The surface that this binder covers on its target, a Streptomyces protein of peptidase inhibitor family I36, is the exposed edge of a β-strand together with a neighbouring short helix and loops. Hydrophobic side chains line the strand, and charged ones lie around it.

Target sequence: MTGSKLKQRLTGAAGVLALTAGLGVAGTAPAQAAPKDCPYPYVCFYQGNGKTGQYKDVTSGYQSVGRSSSATSIYNSRNDDVVYVRYSDGLVVCAPPKKQLNLSRYPAKSITGVRISSSPKC

Starting sequence of the 66-residue minibinder: QQHLFSVAVEMDNNGDVVVYESENALEEMRRALRRMSSRKRRKAKRILRRIAEAMGNEEMLAILDE

Backbone model:
């Protein structure tokens, strides 16, 4: 087998859709690729494109956050562990393995804690 | 109008409102809210309304107004 059967399907998945979305297609957010600066086993917080913190330990309680209190996204690079992000108003957002979440969707409260759980599912 | 993701809800033992993505999130949210006590439901609805308004998610708002 000299040729891969990975024709244009793979090259067109995320990257091509992002390019065509730049032509003014309304109502659909483009898929985002996993950040390259957040390898396994880290959970990484971002403000815009800048990483503000990272965590790797499974803990029973919430770890405090420093510069990540206003993070706009999170990426969970782990394979079998969810992460809980706790906010000052009692909201908790659960990010499953290999998932990037847009935290800007959760209005204007500060993140007060993060906890990596050994549970594989929210 | 955006339609991106749906969040399901549950209440943990500390009274925190936990949200996560689900294929049936709107129905799961409706069901979960119906099971809550009045005090817990009021808290959950306040938090979820801010999320729904920020998203522009009218389907969530309709459930929250039930």
């Amino acid at each position: 087998m000299t040729g891969s059967k990975l024709k244009q399907r793979l090259t067109g998945a995320a990257g091509v859709l992002a390019l065509t979305a730049g032509l003014g297609v309304a109502g659909t957010a483009p898929a985002q690729a996993a950040p390259k600066d957040c390898p396994y086993p880290y959970v990484c917080f971002y403000q815009g494109n800048g990483k503000t913190g990272q965590y790797k330990d499974v803990t029973s309680g919430y770890q405090s956050v420093g510069r990540s209190s206003s993070a706009t996204s999170i990426y969970n690079s782990r394979n079998d562990d969810v992460v809980y992000v706790r906010y000052s108003d009692g909201l908790v957002v659960c990010a499953p393995p290999k998932k990037q979440l847009n935290l800007s969707r959760y209005p204007a409260k500060s993140i007060t804690g993060v906890r990596i759980s050994s549970s594989p599912k929210c | 109008q955006q339609h991106l993701f749906s969040v399901a809800v549950e209440m943990d033992n500390n009274g925190d409102v936990v949200v996560y993505e689900s294929e049936n999130a709107l129905e799961e949210m409706r069901r979960a809210l119906r099971r809550m006590s009045s005090r817990k439901r009021r808290k959950a609805k306040r938090i979820l309304r801010r999320i729904a308004e920020a998203m522009g998610n009218e389907e969530m708002l309709a459930i929250l107004d039930e």

All structures and outcomes here come from computation, and none has been confirmed by experiment.

At the start, the binder's second strand runs along the target's edge, with Val17 and Val19 making backbone hydrogen bonds to target Gly90, Val92 and Cys94. Its second helix lies across target Leu91, Tyr106 and Pro107. Each trial makes swaps in the best binder so far, called the template, and is judged against it. Residues numbered 84 and above always belong to the target.

Trial 1 makes the swap Ala54→Arg in the second helix, where alanine rests on target Pro107. Predicted affinity is essentially unchanged, and the template stays. The arginine hydrogen-bonds to the backbone of Ser104 and leans on Arg105, perhaps only making up for the Pro107 contact it gives up.

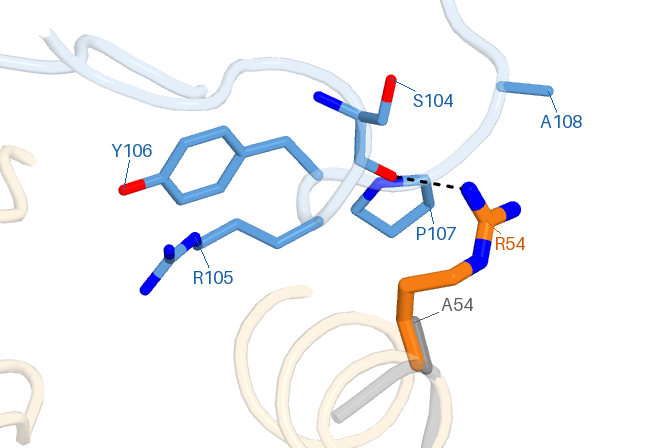
Ala54→Arg near target Ser104, Arg105 and Pro107, with the old binder overlaid on the new pose, the old side chain gray, the new one orange and target residues blue. Only one of the repeated predictions is pictured each time, with dashes for its possible hydrogen bonds; the description keeps to bonds found in a majority of the models.

Trial 2 combines Asp16→Glu with Lys43→Phe. Asp16, in the second strand, lies against target Gly90 and Val92, while Lys43, in the second helix, grazes Asp89 and Gly90. The pair is predicted to weaken binding greatly. Glu16 keeps Val92 and forms a salt bridge with Arg86, and Phe43 settles on Gly90, but the binder shifts. The new contacts may come at the expense of the overall fit.

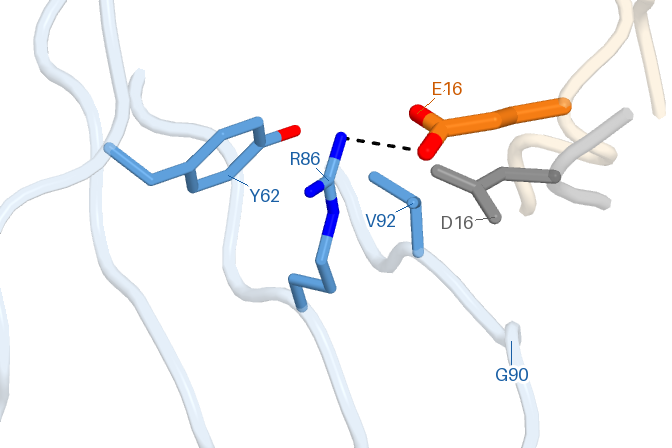
Asp16→Glu beside target Arg86, Gly90 and Val92.

Trial 3 enlarges two side chains of the second helix through Ile51→Tyr and Ala54→Leu. Ile51 nestles among target Leu91, Tyr106 and Pro107, and Ala54 shares the proline. This variant comes out far behind in the prediction. Tyr51 retains only Leu91, Leu54 meets Tyr106, and the displaced binder brings its Asp16 against Arg86. Neither new residue holds Pro107, suggesting that together they are too bulky to seat the helix as before.

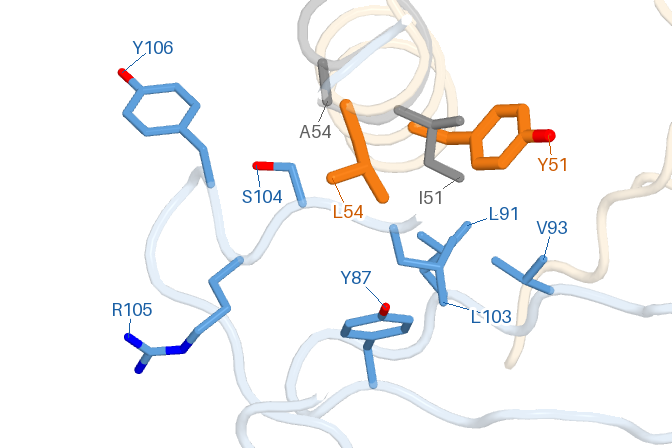
Ile51→Tyr and Ala54→Leu near target Leu91 and Tyr106, with the old binder overlaid on the new pose.

Trial 4 pairs Leu4→Gly, at a loop residue that brushes target Arg105, with Asp16→Asn, over Gly90 and Val92. Predicted affinity increases, and the variant becomes the template. Gly4 has no lasting contact, and Asn16 keeps only Val92. The binder moves, and its Glu21 loses a salt bridge to target Lys99 and now pairs with Arg105. A more flexible loop or the removal of a charge could help, but the two swaps cannot be separated.

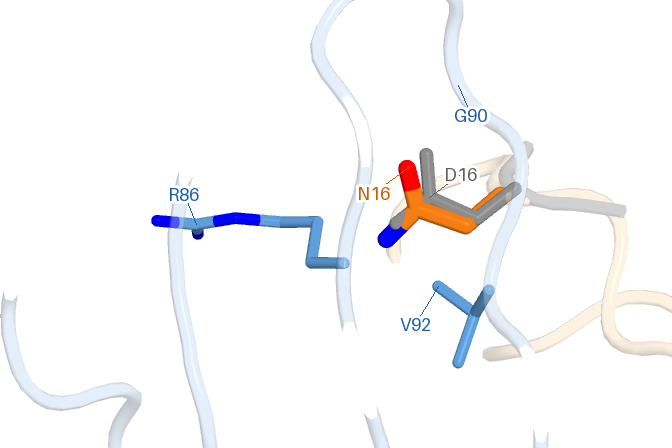
Asp16→Asn beside target Arg86, Gly90 and Val92.

Trial 5 introduces Glu21→Phe and Ala54→Met. Glu21, in the loop after the second strand, forms the salt bridge with target Arg105, and Ala54 touches Pro107. The variant is predicted to bind much worse, and it cannot be placed reliably on the target. Phenylalanine cannot replace an ion pair, which is a likely cause, although methionine may contribute.

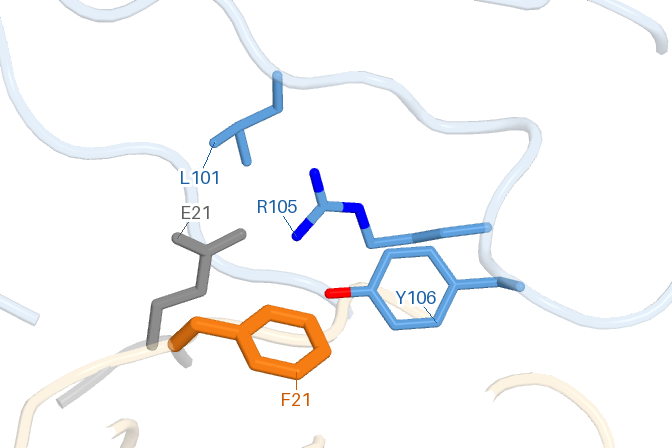
Glu21→Phe overlaid on the template's pose, near target Leu101, Arg105 and Tyr106.

In trial 6, Asn16→Asp changes the residue on target Val92, and Ala32→Arg changes a first-helix residue with no persistent target contact. Predicted affinity decreases sharply. The binder shifts, Asp16 again touches Gly90 as well as Val92, and Arg32 finds no partner. With trials 2 and 4, this hints that an acid suits position 16 poorly, though each trial includes another swap.

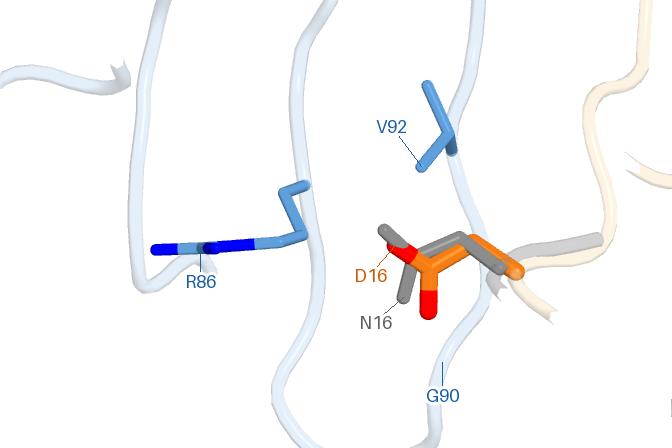
Asn16→Asp beside target Arg86, Gly90 and Val92.

Trial 7 makes Val19→Phe and Arg50→Asn. Besides pairing its backbone with the target strand, Val19 fits its side chain against Leu91, Val93 and Tyr106. Arg50, in the second helix, forms a salt bridge with target Asp89 but lies near the like charge of Lys109. The swaps are predicted to weaken binding severely, and no dependable complex emerges. Crowding at position 19 and loss of the salt bridge are both plausible reasons.

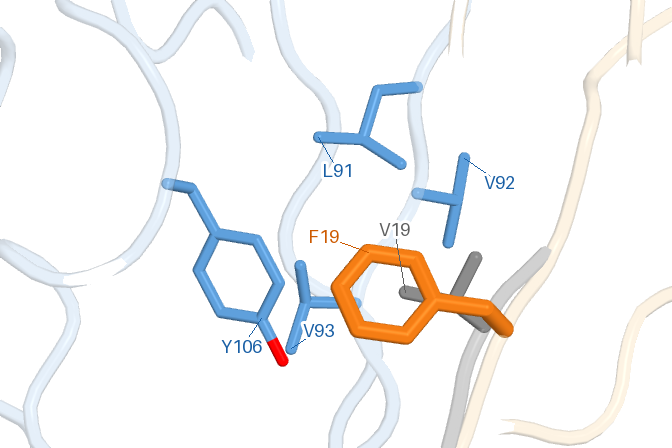
Val19→Phe overlaid on the template's pose, among target Leu91, Val93 and Tyr106.

Trial 8 changes only the partner of target Arg105, through Glu21→Tyr. The design comes out far behind in the prediction, with its placement uncertain. Tyrosine can hydrogen-bond but carries no negative charge, so the carboxylate appears to matter here.

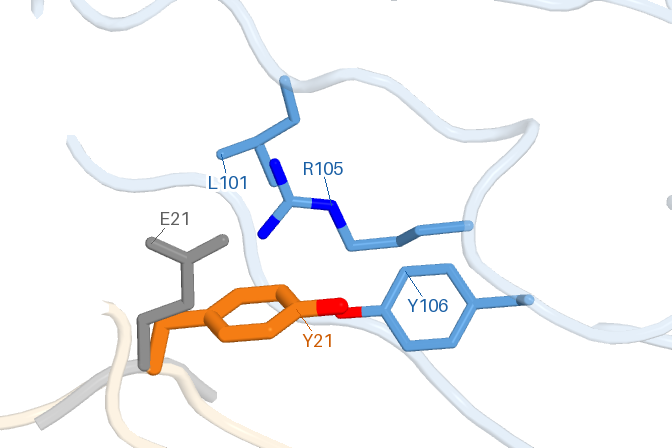
Glu21→Tyr overlaid on the template's pose, near target Leu101, Arg105 and Tyr106.

Trial 9 takes Val19→Phe alone, at the site bounded by target Leu91, Val93 and Tyr106. Predicted affinity decreases steeply, and no convincing binding mode remains. This swap is therefore damaging even with binder Arg50 intact. The ring probably needs more room than the site offers while the two backbones stay paired.

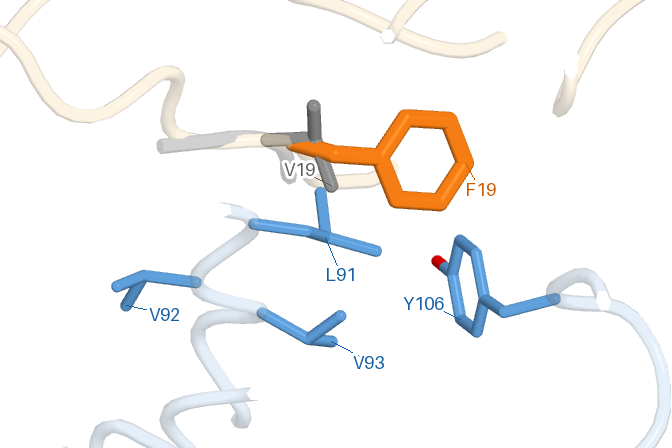
Val19→Phe overlaid on the template's pose, beside target Leu91, Val92, Val93 and Tyr106.

Trial 10 brings together Val19→Ser, Tyr20→Ala and Ile51→Arg. Val19 and Ile51 both cover target Leu91 and Tyr106, while Tyr20, in the second strand, rests on Cys122. The variant is predicted to bind far worse and has no well-defined position on the target. Shrinking two side chains and putting a charge on a hydrophobic patch probably dismantles the core of the interface, though each swap's share is unknown.

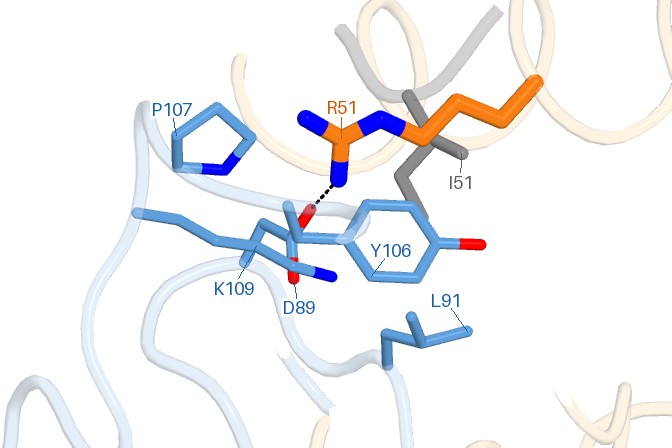
Ile51→Arg near target Leu91, Tyr106 and Pro107.

Trial 11 comprises Val7→Leu, Val17→Met and Ile47→Pro. Loop residue Val7 skims target Tyr106, Val17 bonds through its backbone to Gly90 and Val92, and Ile47 lies on Gly90 and Leu91. A large decrease in predicted affinity follows, without a trustworthy model of the complex. Proline lacks the amide hydrogen that a helix needs and may distort the second helix, but the other swaps could also be responsible.

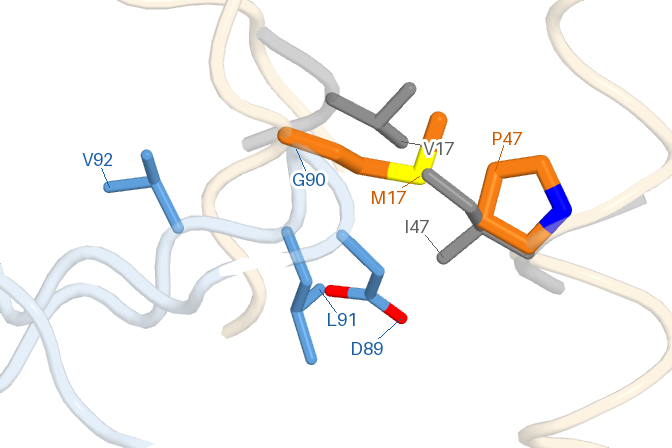
Val17→Met and Ile47→Pro overlaid on the template's pose, near target Gly90, Leu91 and Val92.

Trial 12 returns to the residue paired with target Arg105, with Glu21→Val. This is predicted to weaken binding greatly, leaving the binder's position unresolved. A small side chain fares as poorly as the aromatic ones, which points to the missing charge more than to bulk.

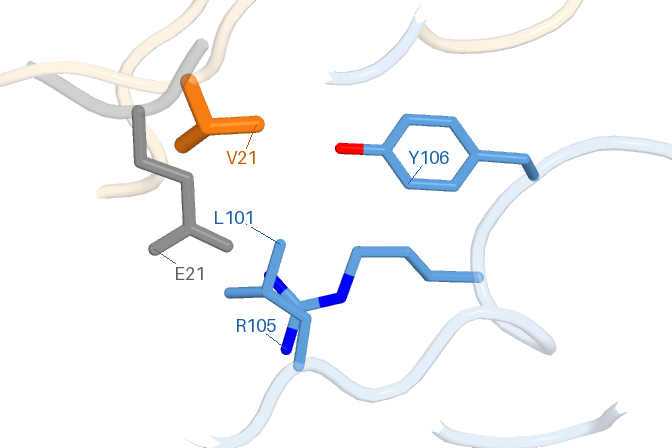
Glu21→Val overlaid on the template's pose, near target Leu101, Arg105 and Tyr106.

Trial 13 makes Asp12→Asn, at a first-strand residue just within reach of target Val92, and Lys45→Arg, at a second-helix residue with no stable contact. The pair comes out far behind in the prediction. Neither new side chain engages the target, yet the binder moves and its Val19 loses Tyr106. The contacts do not explain why such mild swaps cause this.

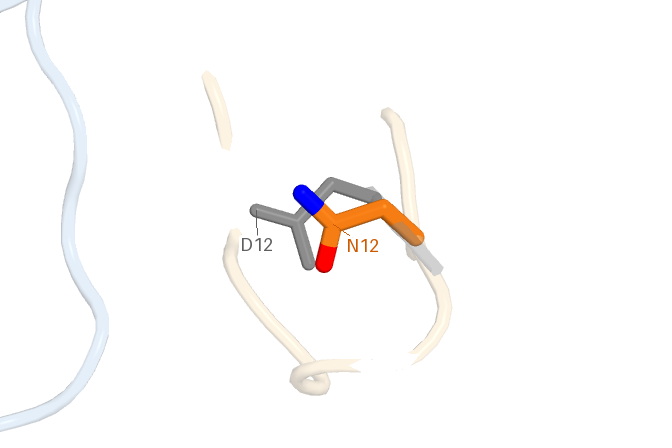
Asp12→Asn with the old binder overlaid on the new pose and no target residue close enough to draw.

Trial 14 is Val17→Gln, at a residue whose backbone bonds to target Gly90 and Val92. The variant is predicted to bind much worse, and no reliable arrangement is found. Glutamine has the same backbone groups, so the effect is probably indirect: β-branched valine favors an extended strand and may hold those groups in position.

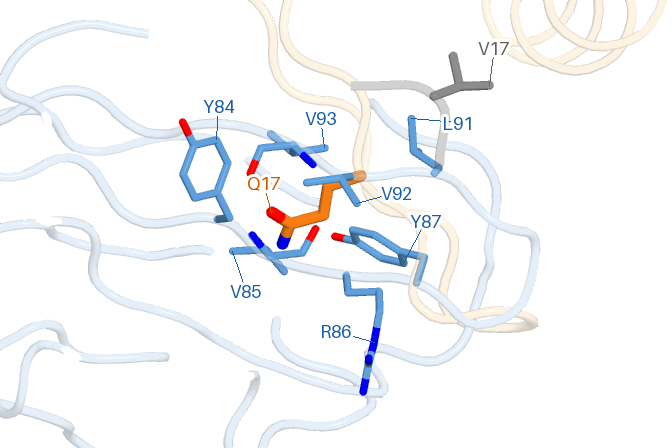
Val17→Gln overlaid on the template's pose, near target Arg86, Leu91 and Val92.

Trial 15 reverses a charge in the first strand with Glu10→Arg, where glutamate makes only glancing contact with target Cys122. The swap is predicted to strengthen binding and joins the template. As the binder adjusts its position, Arg10 hydrogen-bonds to Tyr84 and to the backbone of Cys122. That cysteine ends the target chain, where a long, positive hydrogen-bond donor plausibly fits better than an acid.

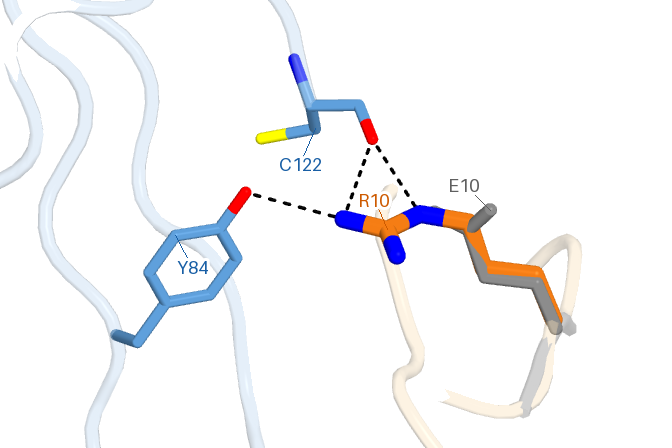
Glu10→Arg beside target Tyr84 and Cys122.

Trial 16 combines Ala32→Ser, Ala54→Arg and Asn57→Ser. Ala54 sits on target Pro107, while Ala32 in the first helix and Asn57 in a loop have no regular contact. The variant comes out ahead in the prediction, and all three swaps carry forward. Neither serine engages the target. Arg54 keeps Pro107 while hydrogen-bonding to the backbones of Ser104 and Tyr106, and binder Met55 comes to rest on Arg105. The arginine offers the most visible explanation, but it was neutral in trial 1, so any benefit may depend on the serines or on the swaps adopted since.

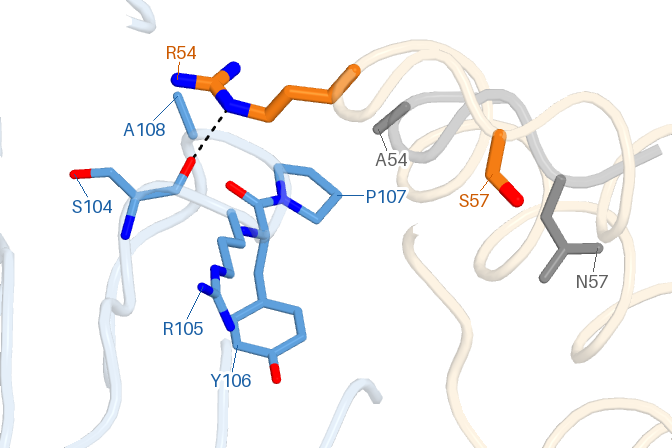
Ala54→Arg and Asn57→Ser with target Ser104, Arg105, Tyr106 and Pro107.

Trial 17 makes Asn16→Thr and Glu21→Asp. Asn16 touches target Val92, and Glu21 in this template forms salt bridges with both Lys99 and Arg105. Predicted affinity decreases greatly, so the template stands. Thr16 keeps Val92, but Asp21 loses the salt bridges and merely brushes Cys94 and Leu101. Binder Arg54 gains contact with Arg105 as Met55 loses it, Val17 loses its bond to Gly90, and Val19 leaves Val93. Aspartate seems too short to deliver its charge, although threonine may share the blame.

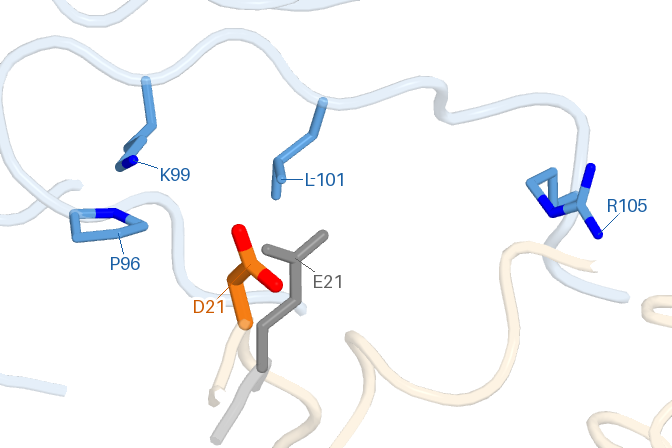
Glu21→Asp near target Lys99, Leu101 and Arg105.

The best design overall is the template from trial 16, which carries Leu4→Gly, Glu10→Arg, Asp16→Asn, Ala32→Ser, Ala54→Arg and Asn57→Ser. It is predicted to bind far better than the starting design, and its interface is modelled with confidence.

Final sequence: QQHGFSVAVRMDNNGNVVVYESENALEEMRRSLRRMSSRKRRKAKRILRRIAERMGSEEMLAILDE

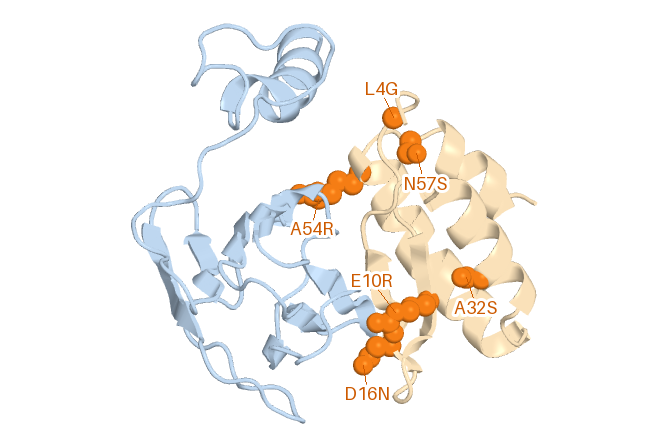
The whole final complex, with the target pale blue, the binder pale orange and the side chains that differ from the start as orange spheres.

Against this target, the predictions favor a binder strand paired with the edge from Gly90 to Cys94, with compact, β-branched valines at binder positions 17 and 19. Binder Val18 and Tyr20 extend the packing to target Tyr84, Val92 and Cys122. On the helix, Ile47 and Ile51 cover the patch around target Leu91 and Arg50 pairs with Asp89, although these were changed only in combination. At the rim, the predictions favor long polar side chains on the binder: glutamate at 21 for target Lys99 and Arg105, arginine at 10 for Tyr84 and Cys122, and, in the final context, arginine at 54 for the backbone near Pro107. More tentatively, they favor neutral asparagine at binder position 16.

The clearest things to avoid in the binder, by these predictions, are phenylalanine at 19, glutamine at 17 and an uncharged residue at 21. Combined swaps also cast doubt on a shorter acid at 21, an acid at 16, proline in the second helix and a bulky or charged residue at 51. An added contact is no guarantee of higher predicted affinity, and it appears most useful when the strand pairing and hydrophobic core stay intact.